# Reshaping an antibody interface against a DUF971 protein

The target, a DUF971 domain-containing protein from Alphaproteobacteria: MSSTYQSFRIEWQGIRIEIRWAPNWTNSSKYPVAHLELISDGRVKLPVTETGYRSHFTSREAVEEHGGPVAFAIAWLDHEAQSETWQCHVDQGKQLSLF

The starting antibody Fv: VH: QVQLQQSDAELVKPGASVKISCKASGYTFDDRNMHWVKQKPEQGLEWIGYIDADSGKTKYNEKFKGKATLTADKSSSTAYMQLNSLTSEDSAVYFCKMDAVLYWGQGTTLTVSS VL: DIVMTQSQKFMSTSLGNRVSVTCKASQNVFNFLAWFQQKPGQSPKTLIYSASNRTSGVPDRFTGSGSGTDFTLTINNVQSEDLAEYFCQQYRSDSLTFGGGTKLEIK

Modelled complex:
């Protein structure tokens, strides 16, 4: 499948993340499907993925309503970071770094 | 067109191992996770885990740790699931699926016969 | 774990009627919900992603609605080929979980 991706790089909680965005992944005017990808540098864990890669098939409209793919990804990461699972992960990393 | 072609049905003895394949076409294999799902009659669908085809990293349902091993071969665009120490409880249809939601393989029936 | 519950295991209806299949998540999954159709002897087919978006080739008589924890798949003008089992699935987590399924019978 051939798609045009835009690529953005951000830093979130000290983690470098590539955001890839294809607003029409299917390349179809009749049945468009958008694709958003979050890829952490070094494939480190994120709140949305254990393995450092997260794929999200969605509508272009839903992402644009949040201000675009970067704004959407940051909001998504911020929200998921509120989980006890993520907070525990962050706290364990701090304990290990003291040694 | 995205296609996930799984290997043929298997009939195996208890205690054996089996390796089920899932050959992908119609998308860039390296750019997606491959998920695996178990379906037994009347028990519904159980998620086994996924492999990131690019990094080789995996995540497993705790229930299947030690039972299933997921691998991928980028050069052939093929994902594999090995099931070890087979028992009758492993008799099921197994599906690969591209990413979380969009495409399913045709399924591979595994029968463990004592 | 996010538990997905489909409270009705079986539903029966007549051709042309409207049916609604419900799905409840134990936690907020936003719109990260998919619906699958599985006909006897076949693999599942994705009908709906993002709670309400139909995939290519899915008739518009299939509609998905809801967000958060309560979701509905509605089938209008039920056809004989709609004889199948219908499953919901959340993908808010990268660990997927599925509803128990709802078998639709057409009398």
């Amino acid at each position: 499948m051939s798609s045009t991706y835009q690529s953005f790089r951000i830093e979130w909680q000290g983690i470098r993340i590539e955001i890839r965005w294809a607003p029409n992944w299917t390349n179809s005017s009749k049945y468009p499907v958008a694709h958003l990808e979050l890829i952490s540098d070094g494939r480190v864990k994120l709140p949305v993925t254990e393995t450092g890669y997260r794929s999200h098939f969605t509508s272009r409209e839903a992402v644009e309503e949040h201000g675009g793919p970067v704004a959407f990804a940051i909001a998504w990461l911020d929200h998921e970071a509120q989980s006890e699972t993520w907070q525990c992960h962050v706290d364990q990393g701090k304990q290990l770094s003291l040694f | 067109q995205v296609q996930l072609q799984q290997s043929d049905a298997e009939l195996v003895k208890p205690g054996a191992s089996v390796k089920i394949s899932c050959k992908a076409s119609g998308y860039t294999f390296d750019d997606r996770n491959m998920h695996w799902v178990k379906q037994k009659p009347e028990q519904g669908l159980e998620w086994i885990g996924y492999i990131d085809a690019d990094s080789g990293k995996t995540k497993y349902n705790e229930k299947f740790k030690g039972k299933a091993t997921l691998t991928a071969d980028k050069s052939s665009s093929t994902a594999y699931m090995q099931l070890n120490s087979l028992t009758s409880e492993d008799s099921a249809v197994y599906f690969c699926k591209m990413d979380a939601v969009l495409y399913w393989g045709q399924g591979t029936t595994l029968t463990v016969s004592s | 774990d996010i538990v997905m519950t489909q409270s009705q295991k079986f539903m029966s209806t007549s051709l042309g009627n409207r049916v609604s299949v419900t799905c409840k998540a134990s936690q907020n999954v936003f719109n990260f919900l998919a619906w699958f159709q599985q006909k006897p002897g076949q693999s599942p087919k994705t009908l709906i992603y993002s709670a309400s978006n139909r995939t290519s080739g899915v008739p518009d008589r299939f509609t998905g609605s809801g967000s958060g924890t309560d979701f509905t798949l509605t089938i209008n003008n039920v056809q004989s080929e709609d004889l199948a089992e219908y499953f919901c699935q959340q993908y808010r987590s990268d660990s997927l979980t599925f509803g128990g399924g709802t078998k639709l019978e057409i009398k």

HC and LC mark heavy- and light-chain residues, numbered sequentially along each chain; unmarked residues are the target's. The site centres on the strand from Y53 to T58, flanked by loops carrying W25, R43 and T49 and a helix carrying W76 and E80.

All structures and outcomes here are computed rather than measured, so real binding may differ. Each mutant is made from the template, the best design so far.

## The R43 loop and central strand

Q: HC D54 forms a salt bridge with R43, and HC T58 grazes T51. With HC D54L + T58V, is binding predicted to drop?

A: No, it is predicted to stay level, and the template stands. Leucine still rests against R43, suggesting that this salt bridge is dispensable, perhaps because HC D52 supplies another.

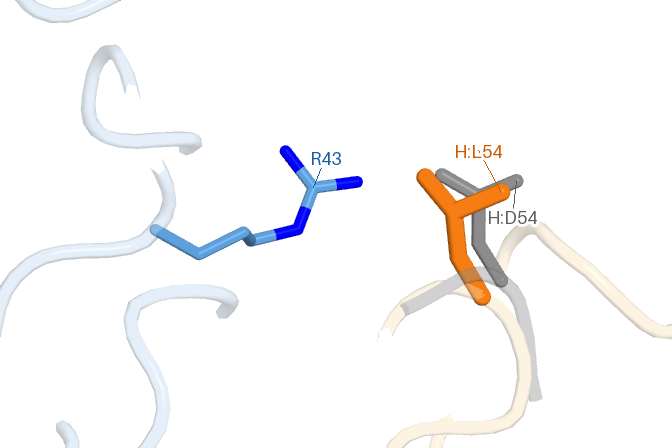
HC D54L beside R43, with the old side chain gray, the new one orange and the target blue. Dashes in these pictures mark polar contacts in a single prediction; the text goes by what most predictions agree on, which may be fewer bonds.

Q: HC D99 hydrogen-bonds to S55, and both it and HC L102 lie against F57. Which is predicted to bind more tightly, HC D99F + L102F or the template?

A: The template, by far. The mutant cannot be placed reliably. A lost hydrogen bond and crowding by two rings are plausible causes.

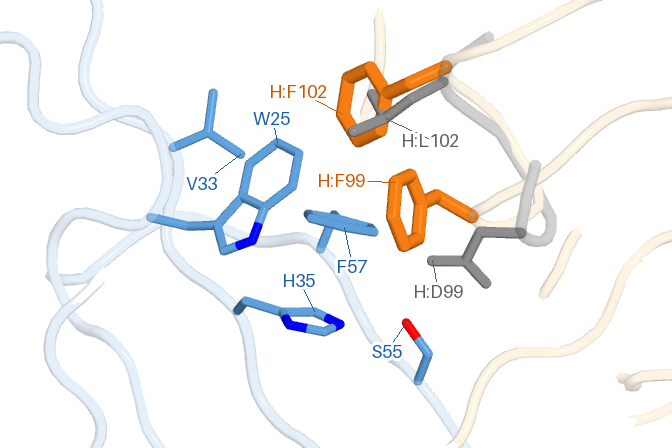
HC D99F + L102F, laid onto the template's pose, with W25, V33, H35, S55 and F57.

Q: HC D31 bonds to Y53 through its backbone, while framework residue LC Y49 covers V33, F57 and T58. Does HC D31E + LC Y49D strengthen the modelled hold?

A: No, it weakens. The backbone bond survives, but LC D49 hardly reaches the target and HC M98 loses F57. Trading a ring for a short, charged group beside a hydrophobic patch is the likelier cause.

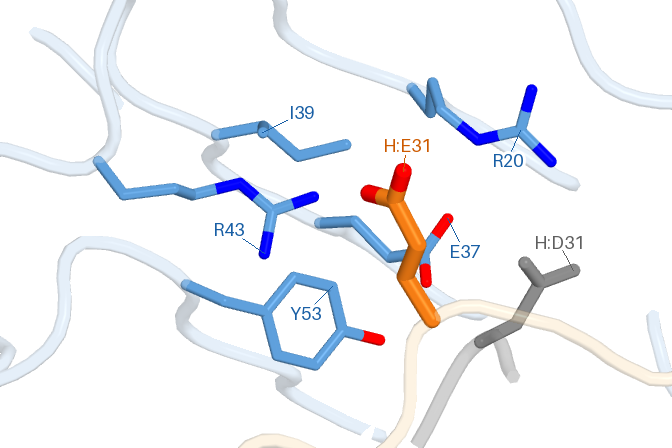
HC D31E with R20, E37, I39, R43 and Y53.

## The T49 loop and the F57 patch

Q: LC T55 has no lasting contact; LC D94 touches T49 and bonds to the E50 backbone. Does LC T55F + D94E retain, exceed or fall short of the template's predicted binding?

A: It exceeds it and becomes the template. LC E94 adds a hydrogen bond to T49 and packing against R54, though HC Y103 loses W25. LC F55 finds no steady partner, so glutamate's longer reach may explain the gain, but neither replacement is tested alone.

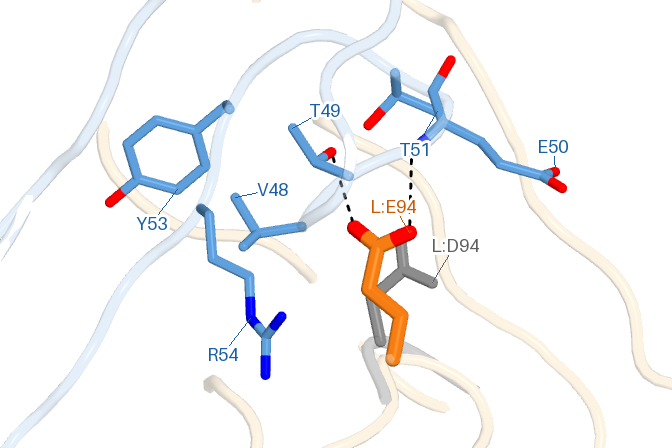
LC D94E with V48, T49, E50, T51, Y53 and R54.

Q: HC L102 now sits against W25 and F57. Would HC L102F alone be expected to bind less well than the template?

A: Yes, less well. The ring keeps F57 but exchanges W25 for V33, and LC E94 ends up near the like-charged E50. Leucine's branched shape probably fits the two aromatics better.

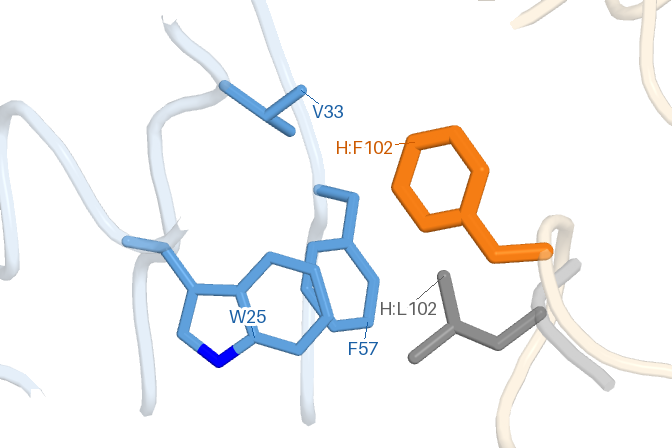
HC L102F with W25, V33 and F57.

Q: LC Y91 bonds to R54 through its backbone. Should we expect LC Y91D to leave binding intact, or change it?

A: The prediction changes for the better, making this the template. The backbone bond persists, and HC K57 gains packing against R43. These contacts do not clearly explain the improvement.

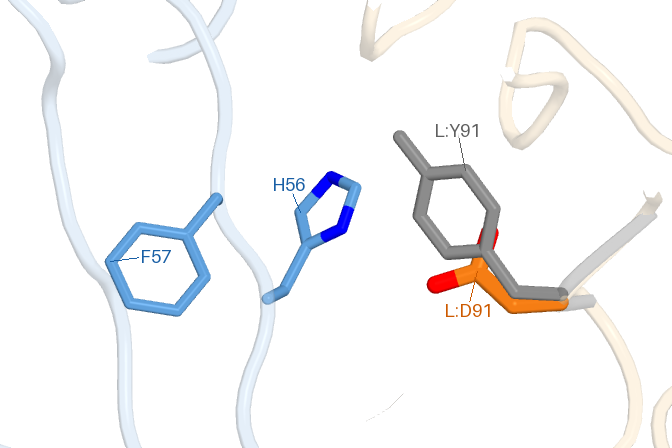
LC Y91D with H56 and F57.

Q: HC Y50 touches and hydrogen-bonds to T51; LC E94 engages T49, E50 and R54. Assume HC Y50H + LC E94N is introduced. Is binding predicted to drop?

A: Yes, a drop is predicted. HC H50 only brushes T51, LC N94 keeps just R54, and LC Y49 loses a bond to the P32 backbone. Both new side chains seem too short to preserve the hydrogen bonds to this loop.

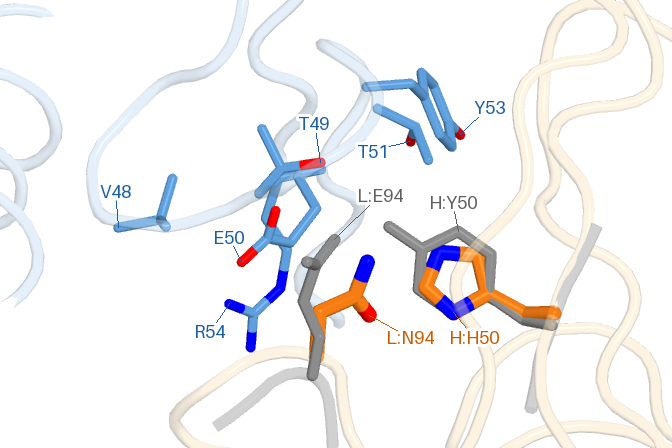
HC Y50H + LC E94N with V48, T49, E50, T51, Y53 and R54.

Q: HC R32 hydrogen-bonds to Y5 and pairs with E37; LC Y49 contacts P32, V33, F57 and T58. Which has the tighter computed binding, HC R32Y + LC Y49I or the template?

A: The mutant, which becomes the template. HC Y32 hydrogen-bonds to W25 and nestles among W25, H35 and F57. LC I49 keeps only F57, but LC S50 shifts from the F57 backbone to T58, and LC N53 meets S59. Aromatic packing may outweigh the lost salt bridge, although either replacement could contribute.

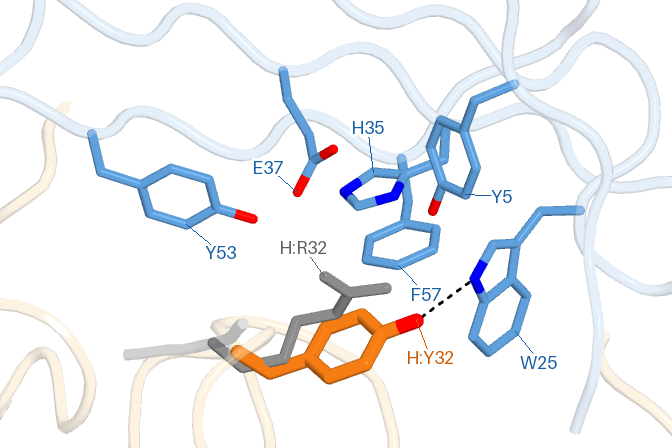
HC R32Y with Y5, W25, H35, E37, Y53 and F57.

## The W76 helix and neighbouring aromatics

Q: LC F30 leans on H79, while LC F55 skims W25 and Y31. Does LC F30L + F55Y strengthen predicted binding?

A: No, it stays roughly where it was, and the template is kept. LC L30 lets go of H79, LC Y55 picks up V33, and LC S50 regains the F57 backbone. Losses and gains may cancel.

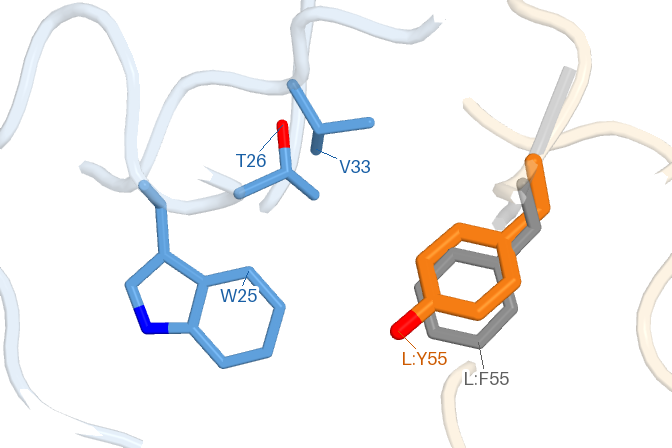
LC F55Y with W25, T26 and V33.

Q: HC L102 contacts W25 and F57; LC F32 lies against H56 and W76. Does HC L102F + LC F32V match, exceed or fall short of the template's modelled binding?

A: It falls short. HC F102 keeps both partners, but LC V32 misses W76. HC Y32 and LC I49 lose F57, and LC S50 swaps its T58 bond for the F57 backbone. Since HC L102F was already unfavourable alone, valine's share is uncertain.

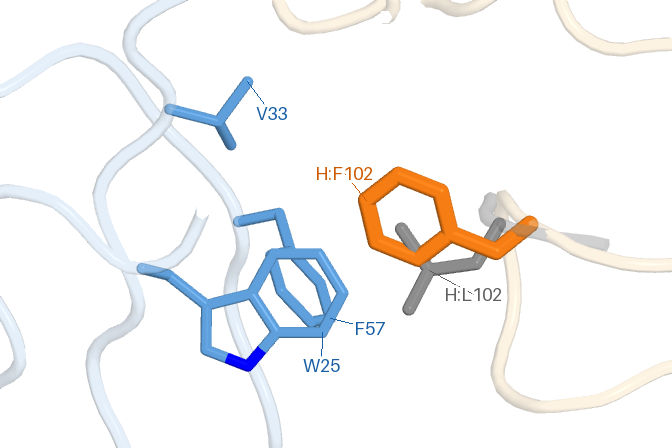
HC L102F with W25, V33 and F57.

Q: HC T58 hardly meets T51, whereas LC F32 presses against H56 and W76. Would HC T58Q + LC F32K be predicted to bind less well?

A: Yes, far less well, with no dependable pose. Other mutants tolerate changes at HC T58, so suspicion falls on placing a charged lysine against the target's rings.

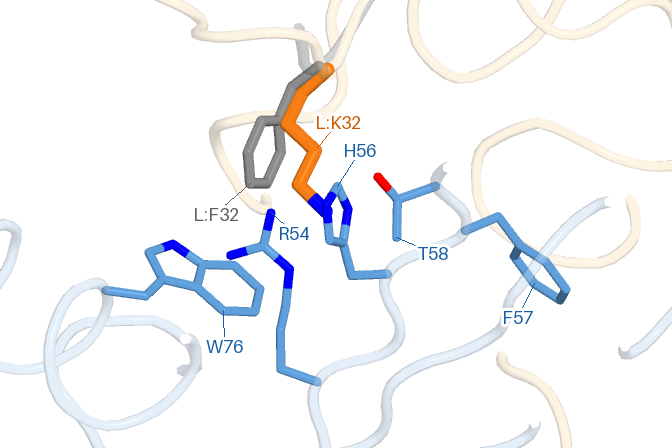
LC F32K, laid onto the template's pose, with R54, H56, F57, T58 and W76.

Q: HC Y32 bonds to W25 and packs among W25, H35 and F57. Should we expect HC Y32F to leave binding intact, or change it?

A: Predicted binding is intact, and the template stays. Phenylalanine keeps all three packing partners without the hydrogen bond, suggesting that the ring matters more than the hydroxyl.

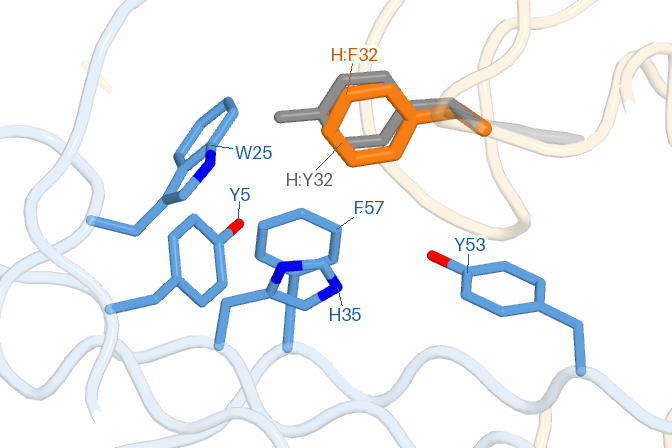
HC Y32F with Y5, W25, H35, Y53 and F57.

Q: HC D54 pairs with R43, and LC F32 contacts H56 and W76. With HC D54R + LC F32W, is binding predicted to drop?

A: No, it is predicted to hold level, and neither replacement is kept. Tryptophan adds an H56 hydrogen bond and reaches F72, while arginine puts like charge near R43. LC S50 again trades its T58 bond for the F57 backbone. The effects may offset each other, or all be small.

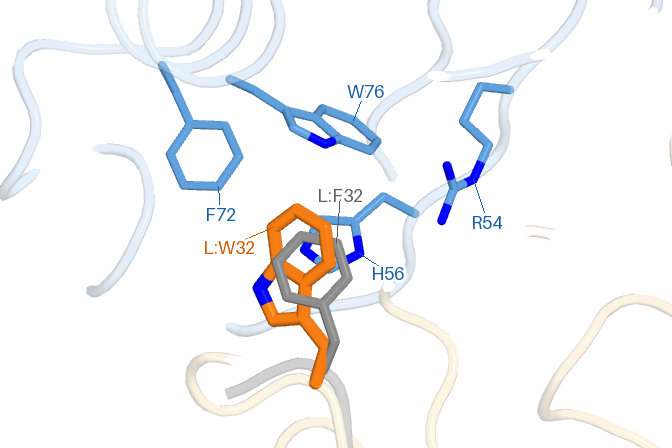
LC F32W with R54, H56, F72 and W76.

Q: HC T58 grazes T51; LC R92 pairs with E80 and bonds through its backbone to R54. Which is predicted to bind more tightly, HC T58N + LC R92K or the template?

A: Neither; they look equivalent, so the template remains. Both positions keep their contacts, though LC S50 loses its T58 bond. Either positive side chain apparently satisfies E80.

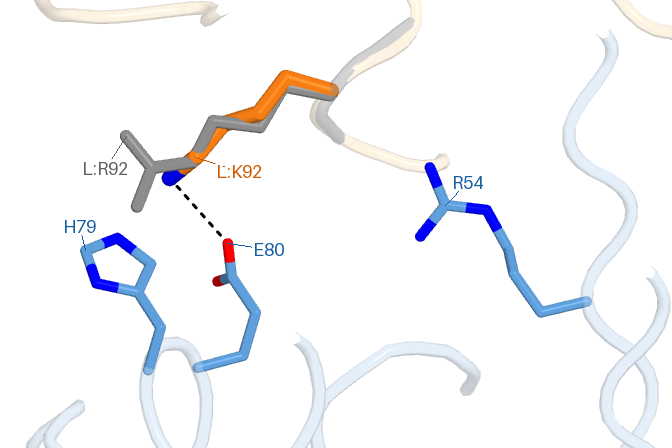
LC R92K with R54, H79 and E80.

Q: LC N31 only skirts H56, T58 and A62. Does LC N31D strengthen the computed hold?

A: No, it is about the same, and the template is unchanged. Aspartate brushes T58 and A62, probably too lightly for its charge to matter.

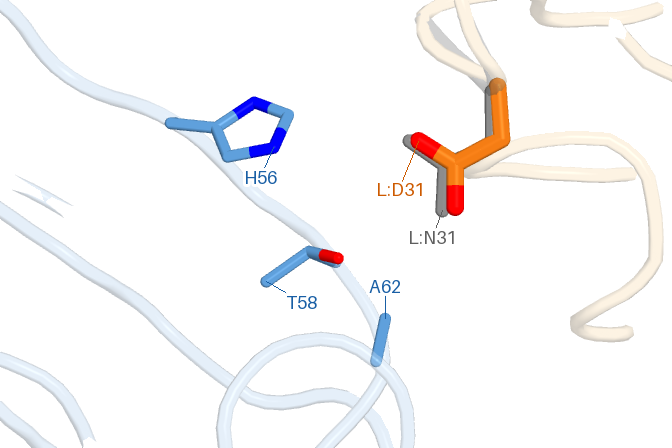
LC N31D with H56, T58 and A62.

## The whole interface

The best design carries HC R32Y with LC Y49I + T55F + Y91D + D94E. It is predicted to bind far better than the start, with a confidently modelled interface.

Its sequence: VH: QVQLQQSDAELVKPGASVKISCKASGYTFDDYNMHWVKQKPEQGLEWIGYIDADSGKTKYNEKFKGKATLTADKSSSTAYMQLNSLTSEDSAVYFCKMDAVLYWGQGTTLTVSS VL: DIVMTQSQKFMSTSLGNRVSVTCKASQNVFNFLAWFQQKPGQSPKTLIISASNRFSGVPDRFTGSGSGTDFTLTINNVQSEDLAEYFCQQDRSESLTFGGGTKLEIK

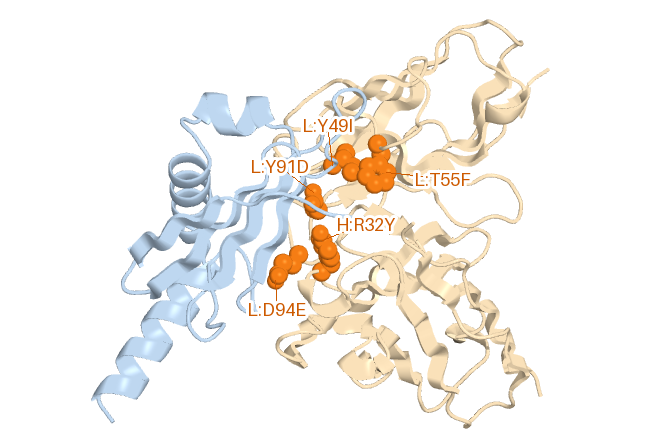
The final complex, target pale blue and binder pale orange, with side chains that differ from the start as orange spheres.

The predictions favour hydrophobic cover around W25 and F57: an aromatic ring at HC 32, leucine at HC 102 and a nonpolar side chain at LC 49. H56 and W76 appear to want another aromatic at LC 32.

Around that core, they favour HC Y50 and LC E94 reaching the T49–T51 loop, aspartate at LC 91, and a positive side chain at LC 92 facing E80. HC 54, HC 58 and LC 31 look tolerant.

They argue against phenylalanine at HC 102, alone or with HC D99F. With less certainty, because the replacements come in pairs, they also disfavour aspartate at LC 49, valine or lysine at LC 32, and shorter side chains at HC 50 and LC 94.